The binder covers a partly hydrophobic, partly acidic surface on N-hydroxyarylamine O-acetyltransferase from Imperialibacter. A target helix exposes a ridge of isoleucine, proline, leucine and tyrosine side chains, and a neighbouring loop presents a leucine flanked by acidic residues. The binder is a helical minibinder of 64 residues. All structures and binding outcomes described here are computational predictions, not measurements.

Target sequence: MDIDKYLHRIDVSAREAPGARFLKHLHYQHLLHIPFENLDIHWGKEILLDTERLYKKIIEQKRGGFCYELNGLFYSLLTQLGFTCYMASARMPKPDGNLSLEFEHMCILVQLAGEVFLCDVGYGKGPVYPLKVLEENMQMSLNQFYRIRKEDEVGWWLDESDDGQSFEEKYLFSPKRRTLIEFIPRCLYQQTDPESHFRNGKMITQATPEGRKTLTEKMLIVNSRGKRTEHYLLNEDDFYIKLEEHFNIRRSTN

Starting design: SEPEWLRQLREAVRRGDRKAIERVIDENLEPIAELARSLGGDPDPRAIKRLAYQLARGLIEEAR

Modelled complex:
């Protein structure tokens, strides 16, 4: 993997020693320049958790990916920059009140100066900055409030709130160190099983300095400075026009 | 500790022995399905062989 090409892709001008300020800069810049998207699943292109393939797709071909791809590649960047970090598995709450299986989501835990930071560039609409893993600590990430709450011996909840008072449980992450291989079975499930929500329709979302842009098969949604604008799509061809216009992604023939 | 079939797969990958990789996978489809279930994967028999080859590719990446 070419680290300088990665840093250029996310508009980071220089390498720095591992530190909280540099980590925050990398995390934010990654989310501003690399979208969350599920397009390969709908284009019938196999997603392999192979660092060289992820680098080629995301950095050289200027694509995004979903959680395994985005956090898997970001983990590789952080490791090669000299950060002490590991991958963690997360479970998400389901509508029936139960938790998903392990490996439903992936995040990164970074150890810095006696503190632990949660990094996640693969949730889609998650925090744009690293979060300190501290019990009963409320932290801001742009216009969202986050809380990391210990859940006995099973792990830590990431909670999110629009107003700092009403919190929604986003996922439960375990501090157990995981390897990229351990995510392969769930990643394949997400690509292939008819019940996977990633197969419900094409979507792409990306943070902007003013908010966020999201494209689905039905509409383009732009959130800018607290204002939501919705642009209804005419048809599938309009989706690909908007995809190129707003995300610089063309449908691949590969 | 690591199951014997996984040790055998890792060794076949390290040698670059494609026939051994195929043999280990074909002889161990049920243990591989059990691993898939424990890691949140699809236990469907149609998916297990595809999964096994993705795991082998992942082991090649780790050896680099």
């Amino acid at each position: 993997m070419d680290i300088d090409k990665y840093l250029h892709r996310i508009d980071v001008s220089a390498r720095e020693a591992p530190g909280a300020r540099f980590l925050k800069h990398l995390h934010y810049q990654h989310l501003l320049h690399i979208p969350f998207e599920n397009l390969d699943i709908h284009w019938g292109k196999e997603i392999l958790l192979d660092t060289e393939r992820l680098y080629k797709k995301i950095i050289e071909q200027k694509r995004g990916g979903f959680c395994y791809e985005l956090n898997g590649l970001f983990y590789s960047l952080l490791t090669q920059l000299g950060f002490t970090c590991y991958m963690a598995s997360a479970r998400m709450p389901k509508p029936d009140g139960n938790l998903s299986l392990e490996f439903e989501h992936m995040c990164i835990l970074v150890q810095l100066a006696g503190e632990v930071f949660l990094c996640d560039v693969g949730y889609g609409k998650g925090p744009v900055y690293p979060l300190k893993v501290l019990e009963e600590n409320m932290q801001m990430s742009l216009n969202q409030f986050y809380r990391i709450r210990k859940e006995d011996e099973v792990g830590w909840w990431l909670d999110e709130s629009d107003d700092g008072q009403s919190f929604e449980e986003k996922y439960l992450f375990s501090p157990k160190r995981r390897t990229l291989i351990e995510f392969i079975p769930r990643c394949l499930y997400q690509q292939t099983d008819p019940e996977s929500h990633f197969r419900n329709g094409k979507m792409i979302t990306q943070a902007t300095p003013e908010g966020r842009k999201t494209l689905t098969e039905k509409m383009l949604i732009v959130n800018s400075r607290g204002k939501r604008t919705e642009h209804y799509l005419l048809n599938e061809d309009d989706f690909y026009i908007k995809l190129e216009e707003h995300f610089n992604i063309r449908r691949s023939t590969n | 500790s690591e199951p014997e079939w996984l040790r055998q797969l890792r060794e076949a990958v390290r040698r670059g022995d494609r026939k051994a990789i195929e043999r280990v996978i074909d002889e161990n489809l049920e243990p591989i399905a059990e691993l898939a279930r424990s890691l949140g994967g699809d236990p469907d028999p149609r998916a297990i062989k595809r999964l096994a080859y993705q795991l082998a590719r992942g082991l090649i990446e780790e050896a680099r």

In the starting design, binder Leu39 on helix 2 and Leu51, Leu55 and Leu59 on helix 3 lie along the ridge, at target Ile181, Ile184, Pro185 and Leu188. Binder Arg50, Gln54, Arg57 and Glu61 face the target loop that carries Glu46, Leu48 and Asp50. Each candidate is built from the running best, initially this design, and compared with it.

## Candidate 1: E62R

The first change examined is E62R, and the prediction is reduced binding. Binder Glu62, near the end of helix 3, rests against target Ile181, whereas the arginine variant has no reliable bound structure. The charge reversal may be unfavorable here, but the Ile181 contact alone does not explain why.

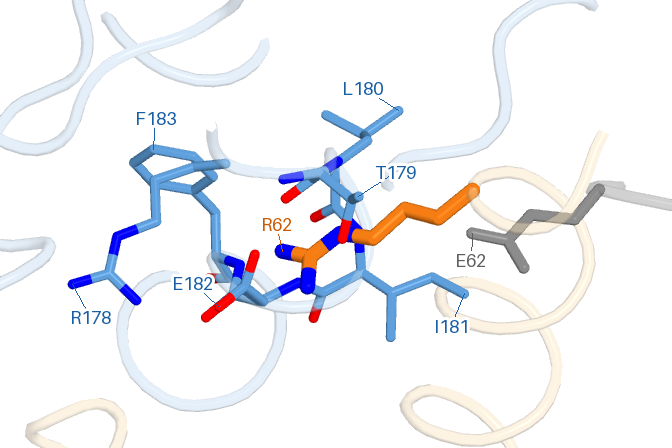
E62R laid onto the earlier design's pose near target Thr179, Ile181 and Glu182, with the old side chain gray, the new one orange and target residues blue. Throughout, dashed lines are the polar contacts of just the one model drawn; the text goes by what most predictions agree on, which may be fewer bonds.

## Candidate 2: Q54Y

The Q54Y variant is predicted to associate with the target less readily than the running best. Binder Gln54, on helix 3, hydrogen-bonds to target Glu46 and fits against Leu48 and Ile184. With tyrosine, the binder cannot be placed with confidence. A rigid ring probably cannot reproduce the amide's hydrogen bond in the same space.

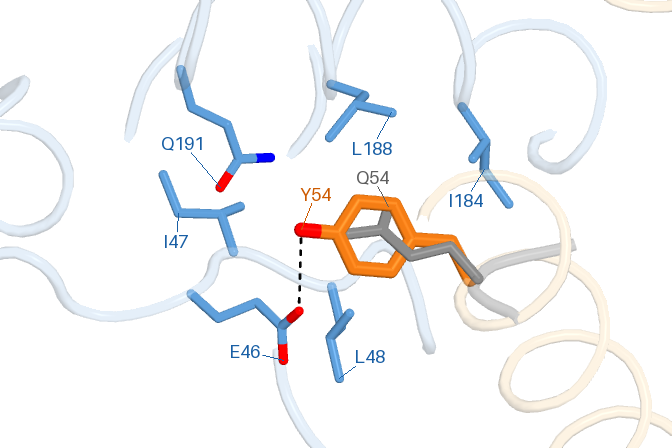
Q54Y beside target Glu46, Leu48 and Ile184.

## Candidate 3: A36F

The A36F variant is expected to engage the target less strongly than the running best does. Binder Ala36, on helix 2, only grazes target Pro185, and phenylalanine leaves the binding mode uncertain. The bulky ring may crowd the approach of helix 2 to the ridge.

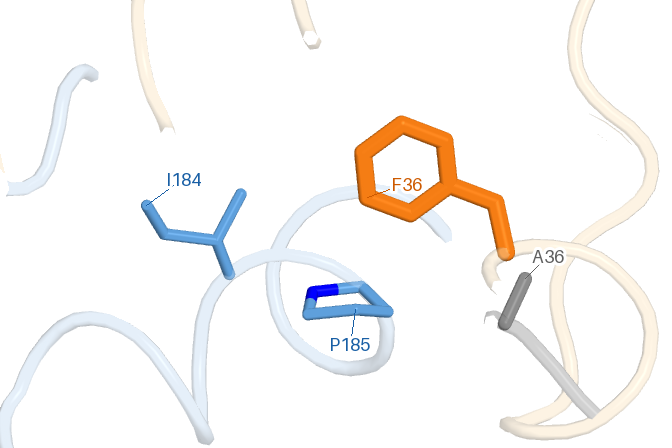
A36F near target Ile184 and Pro185.

## Candidate 4: A36M

For A36M, the prediction is essentially unchanged binding. Binder residue 36 trades a glancing contact with target Pro185 for one with Leu188, and flexible methionine may fit where phenylalanine does not. Elsewhere, binder Leu35 reaches target Pro185, the backbone hydrogen bond to target Arg186 passes from binder Gly40 to Leu39, and binder Asp42 no longer sits close to target Asp193. The running best keeps Ala36.

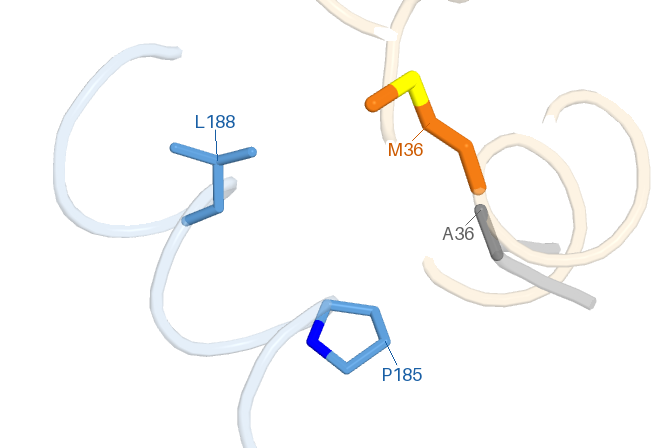
A36M with target Pro185 and Leu188.

## Candidate 5: R57Y

With R57Y, the binder is modelled as associating less readily than the running best. Binder Arg57, on helix 3, lies against target Leu48, and no dependable complex emerges with tyrosine. Arginine plausibly suits this site because it offers both an aliphatic stem for the leucine and a positive charge for the acidic loop.

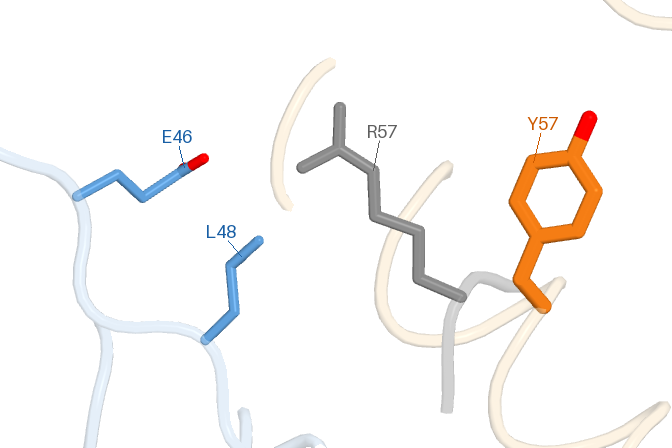
R57Y next to target Glu46 and Leu48.

## Candidate 6: I25L and L51Q

The variant combining I25L and L51Q is predicted to engage the target less strongly than the running best. Binder Ile25, on helix 2, makes no consistent target contact, while Leu51 covers target Ile184, Pro185 and Leu188. The variant's placement is unresolved. A polar amide on the hydrophobic ridge is the likelier cause, although neither change is tested alone.

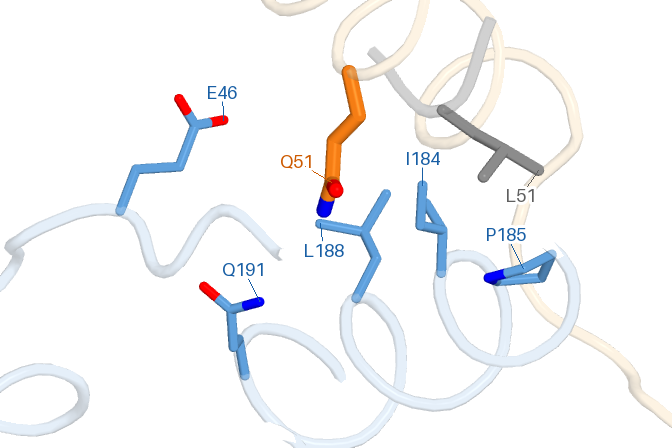
L51Q laid onto the earlier design's pose, with target Ile184, Pro185 and Leu188.

## Candidate 7: D42I

The change D42I has no appreciable effect on predicted binding. Binder Asp42, in the loop after helix 2, sits near the like charge of target Asp193, whereas isoleucine leans on target Tyr189. The exchange looks chemically favorable, so the contacts do not explain the neutral result. The starting design remains the running best.

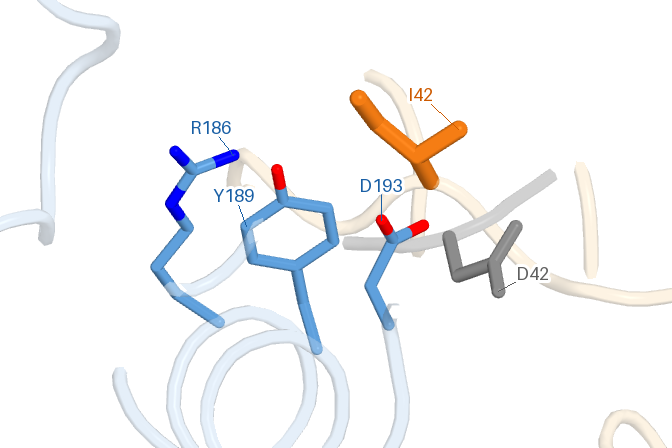
D42I near target Arg186, Tyr189 and Asp193.

## Candidate 8: E61S

The E61S variant is predicted to associate more readily and becomes the running best. Binder Glu61, on helix 3, presses against the similarly charged target Asp50. Serine keeps that contact without the charge and hydrogen-bonds to the backbone of target Thr51. The shifts at binder Leu35, Leu39, Gly40 and Asp42 seen with A36M also recur. Because they brought no net gain there, the benefit probably arises at position 61 itself.

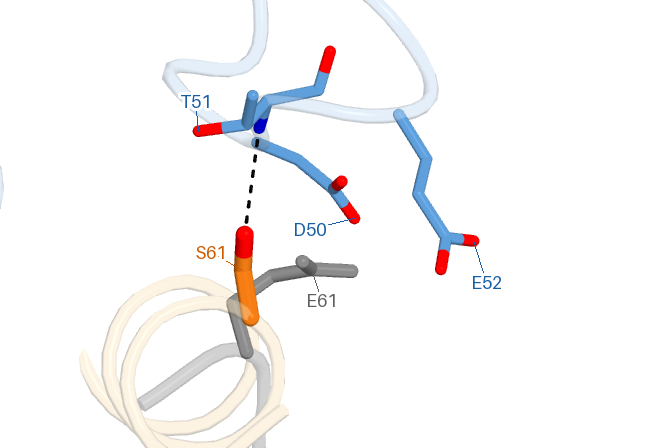
E61S beside target Asp50, Thr51 and Glu52.

## Candidate 9: L39Q

The L39Q variant is computed to engage the target far more strongly than the running best, and the change is carried forward with E61S. Binder Leu39 contacts target Phe103 and Pro185. Glutamine gives up Phe103 and lies along Pro185 and Arg186, retaining the backbone hydrogen bond to the latter. A neutral polar side chain may suit this charged edge of the ridge better than leucine does.

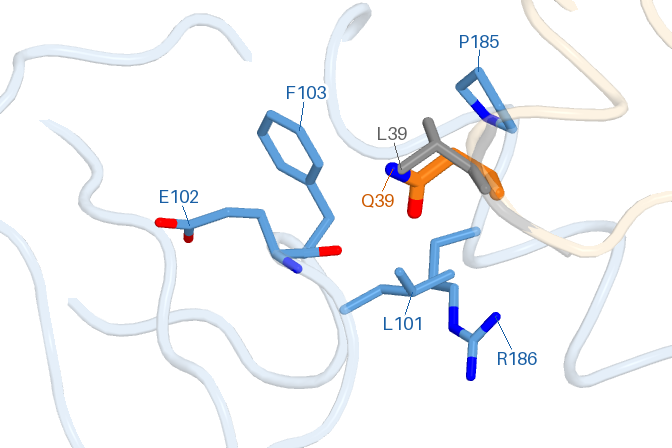
L39Q among target Phe103, Pro185 and Arg186.

## Candidate 10: L55E

For L55E, the prediction is sharply reduced binding. Binder Leu55, in the middle of helix 3, sits on target Ile184, and the glutamate variant gives no trustworthy bound arrangement. Burying a carboxylate against isoleucine would strip away its water without providing a compensating partner.

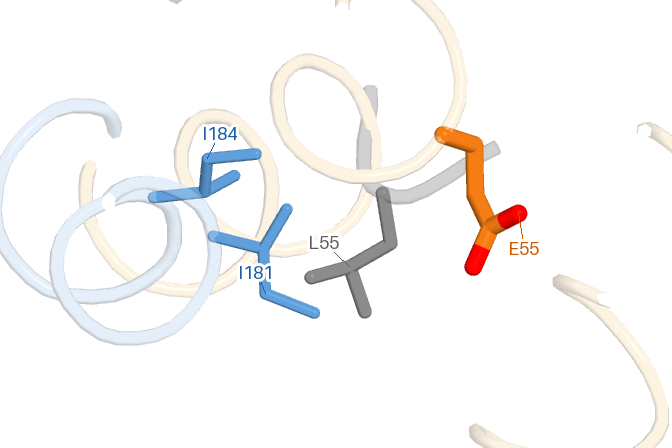
L55E laid onto the earlier design's pose, with target Ile181 and Ile184.

## Candidate 11: R50W and E62A

With R50W and E62A together, the binder is expected to associate far less readily than the running best. On helix 3, binder Arg50 forms a salt bridge with target Glu46 and contacts Leu188, while binder Glu62 only brushes target Thr179 and Ile181. The new side chains cannot be located reliably. Losing the salt bridge is a plausible cause, but the E62R result suggests that position 62 could also contribute.

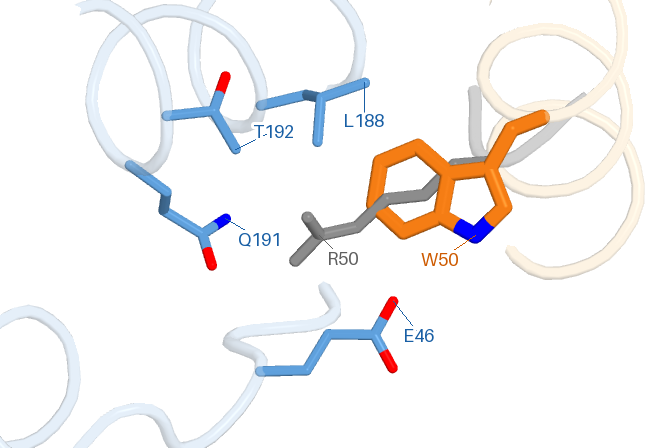
R50W near target Glu46, Leu188, Gln191 and Thr192.

## Candidate 12: L59S and S61N

The variant carrying L59S and S61N is predicted to engage the target much less strongly than the running best. Binder Leu59 covers target Ile181, and binder Ser61 meets target Asp50 and Thr51, but the variant has no well-defined complex. Serine may be too small and polar to cover the isoleucine, and asparagine too long for the backbone hydrogen bond. Their effects cannot be separated.

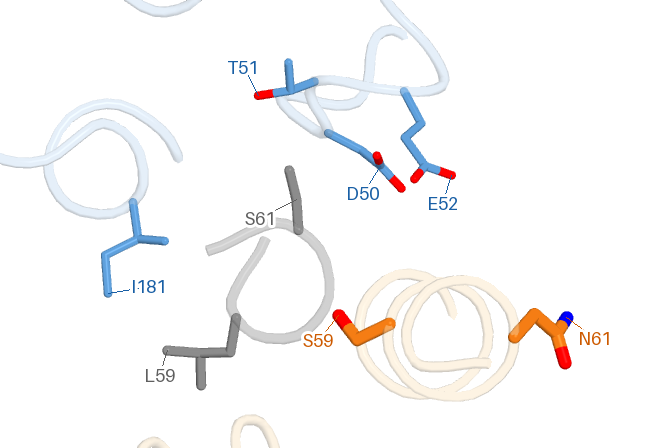
S61N and L59S laid onto the earlier design's pose, with target Asp50, Thr51 and Ile181.

## Candidate 13: L55K

The change L55K greatly reduces predicted binding. Replacing binder Leu55, the partner of target Ile184, again leaves the complex uncertain. Since both charges fare badly, this position appears to need a hydrophobic side chain.

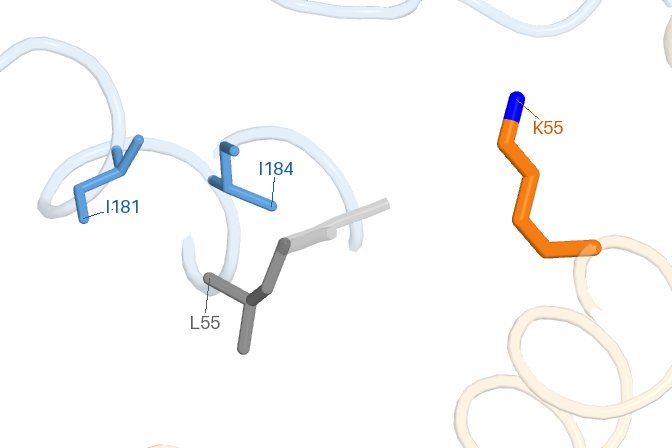
L55K laid onto the earlier design's pose, with target Ile181 and Ile184.

## Candidate 14: G41I

The G41I variant is modelled as associating more readily than the running best, and the change joins E61S and L39Q. Binder Gly41, in the loop, scarcely reaches target Tyr189, whereas isoleucine spans Pro185, Leu188 and Tyr189. Binder Arg57 also gains a salt bridge with target Asp50, while binder Leu51 loses contact with target Ile184. Fuller coverage of the ridge probably contributes to the gain.

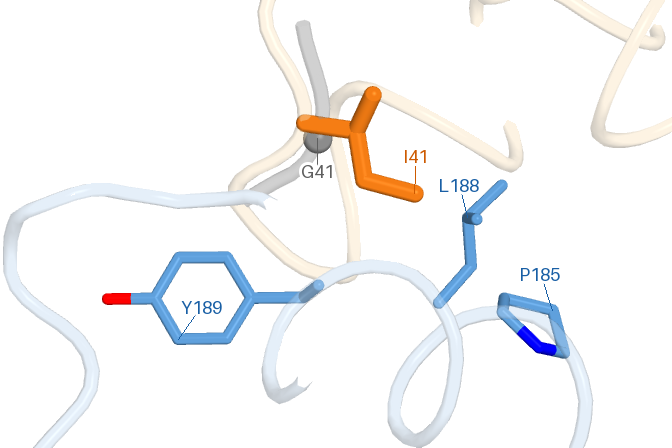
G41I with target Pro185, Leu188 and Tyr189.

## Candidate 15: Q39E and S61L

The variant with Q39E and S61L is expected to engage the target far less strongly than the running best. Binder Gln39 lies on target Pro185 and Arg186, and binder Ser61 bonds to the backbone of target Thr51. No convincing placement is found for the variant. Leucine lacks serine's hydroxyl, and glutamate may be costly to bury even beside an arginine, so either change could be responsible.

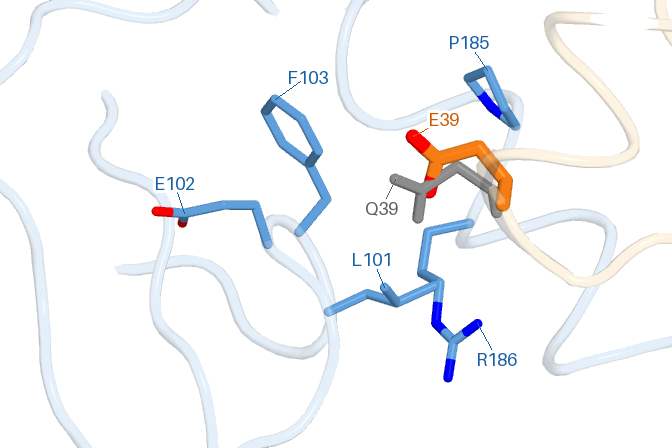
Q39E among target Glu102, Phe103, Pro185 and Arg186.

## Candidate 16: L51I

For L51I, the prediction is a large loss of binding. Binder Leu51 touches target Pro185 and Leu188, whereas isoleucine retains only Leu188. Branching closer to the backbone probably keeps the side chain from filling the same space, suggesting that shape matters here as well as hydrophobicity.

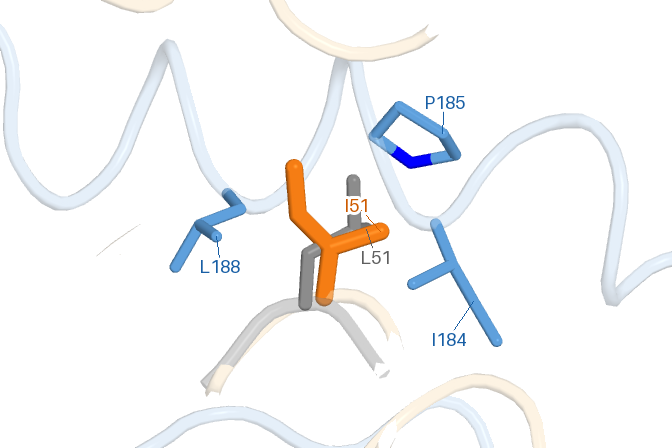
L51I near target Ile184, Pro185 and Leu188.

## Candidate 17: Q54F and E62F

With Q54F and E62F, the binder is predicted to associate much less readily than the running best. Binder Gln54 hydrogen-bonds to target Glu46 and contacts Leu48, while binder Glu62 skims target Thr179 and Ile181. The variant's bound structure is indeterminate. Phenylalanine cannot supply that hydrogen bond, but both positions also fared poorly with earlier single changes, so neither can be singled out.

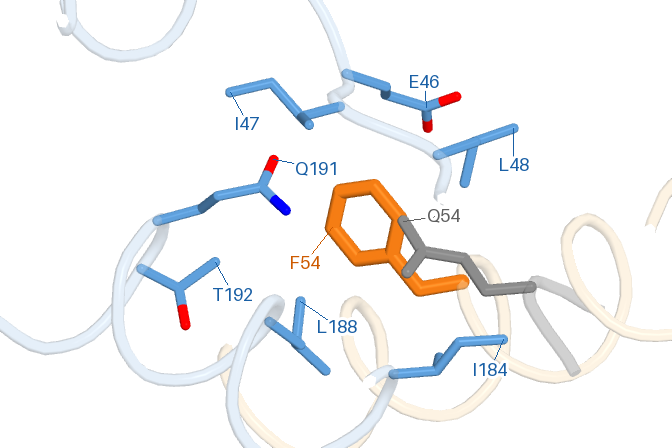
Q54F beside target Glu46, Leu48 and Ile184.

## Candidate 18: Y53R and L59V

The variant combining Y53R and L59V is computed to engage the target more strongly than the running best, and both changes are kept. Binder Tyr53, on helix 3, has no persistent target contact, whereas arginine forms a salt bridge with target Glu46. Binder Val59 preserves leucine's contact with target Ile181, and binder Glu62 now settles against that residue too. The salt bridge is a plausible source of the gain, but neither change is isolated.

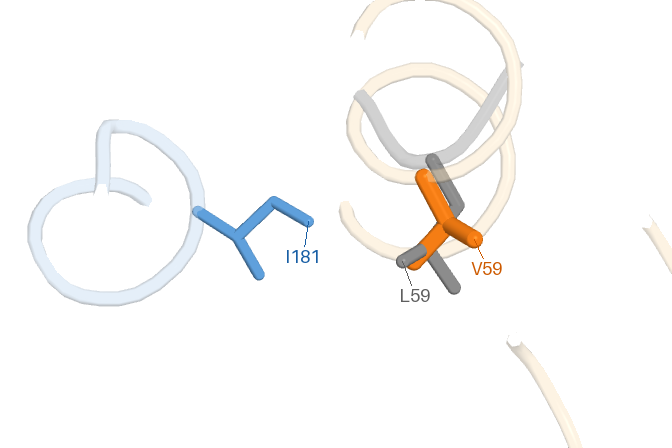
L59V next to target Ile181.

## The overall best design

Candidate 18 is the overall best, carrying L39Q, G41I, Y53R, L59V and E61S. It is predicted to bind far better than the starting design, and its interface is modelled with confidence.

Final design: SEPEWLRQLREAVRRGDRKAIERVIDENLEPIAELARSQGIDPDPRAIKRLARQLARGVISEAR

In this complex, binder Arg53 is the salt-bridge partner of target Glu46, while binder Arg50 retains its contact with target Leu188. The binder's terminal Arg64 pairs with target Asp50 and Glu52. Binder Arg57 also pairs with target Asp50, although it lies near the like charge of the target's own Arg53.

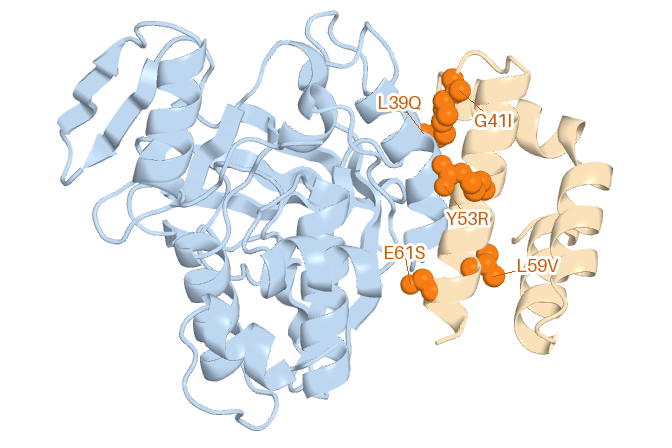
The whole final complex, with the target pale blue, the binder pale orange and side chains that differ from the start shown as orange spheres.

## What this target wants from a binder

The predictions favor well-fitted aliphatic side chains along the ridge: binder Ile41 over target Pro185, Leu188 and Tyr189, binder Leu51 over target Pro185 and Leu188, binder Leu55 on target Ile184, and valine or leucine at binder position 59 on target Ile181. At the ridge's edge, beside target Arg186, they prefer glutamine to leucine at binder position 39.

Along the acidic loop, they favor hydrogen-bond donors and positive charge. Binder Gln54 and Arg53 serve target Glu46, binder Arg57 pairs with target Asp50, and a small, neutral serine at binder position 61 reaches the backbone of target Thr51. The evidence for binder Arg53 and Val59 applies only to the pair.

On the binder, the predictions argue against either charge at position 55, glutamate at 61, arginine at 62, aromatic rings at 36, 54 and 57, and even the conservative exchange of leucine for isoleucine at 51.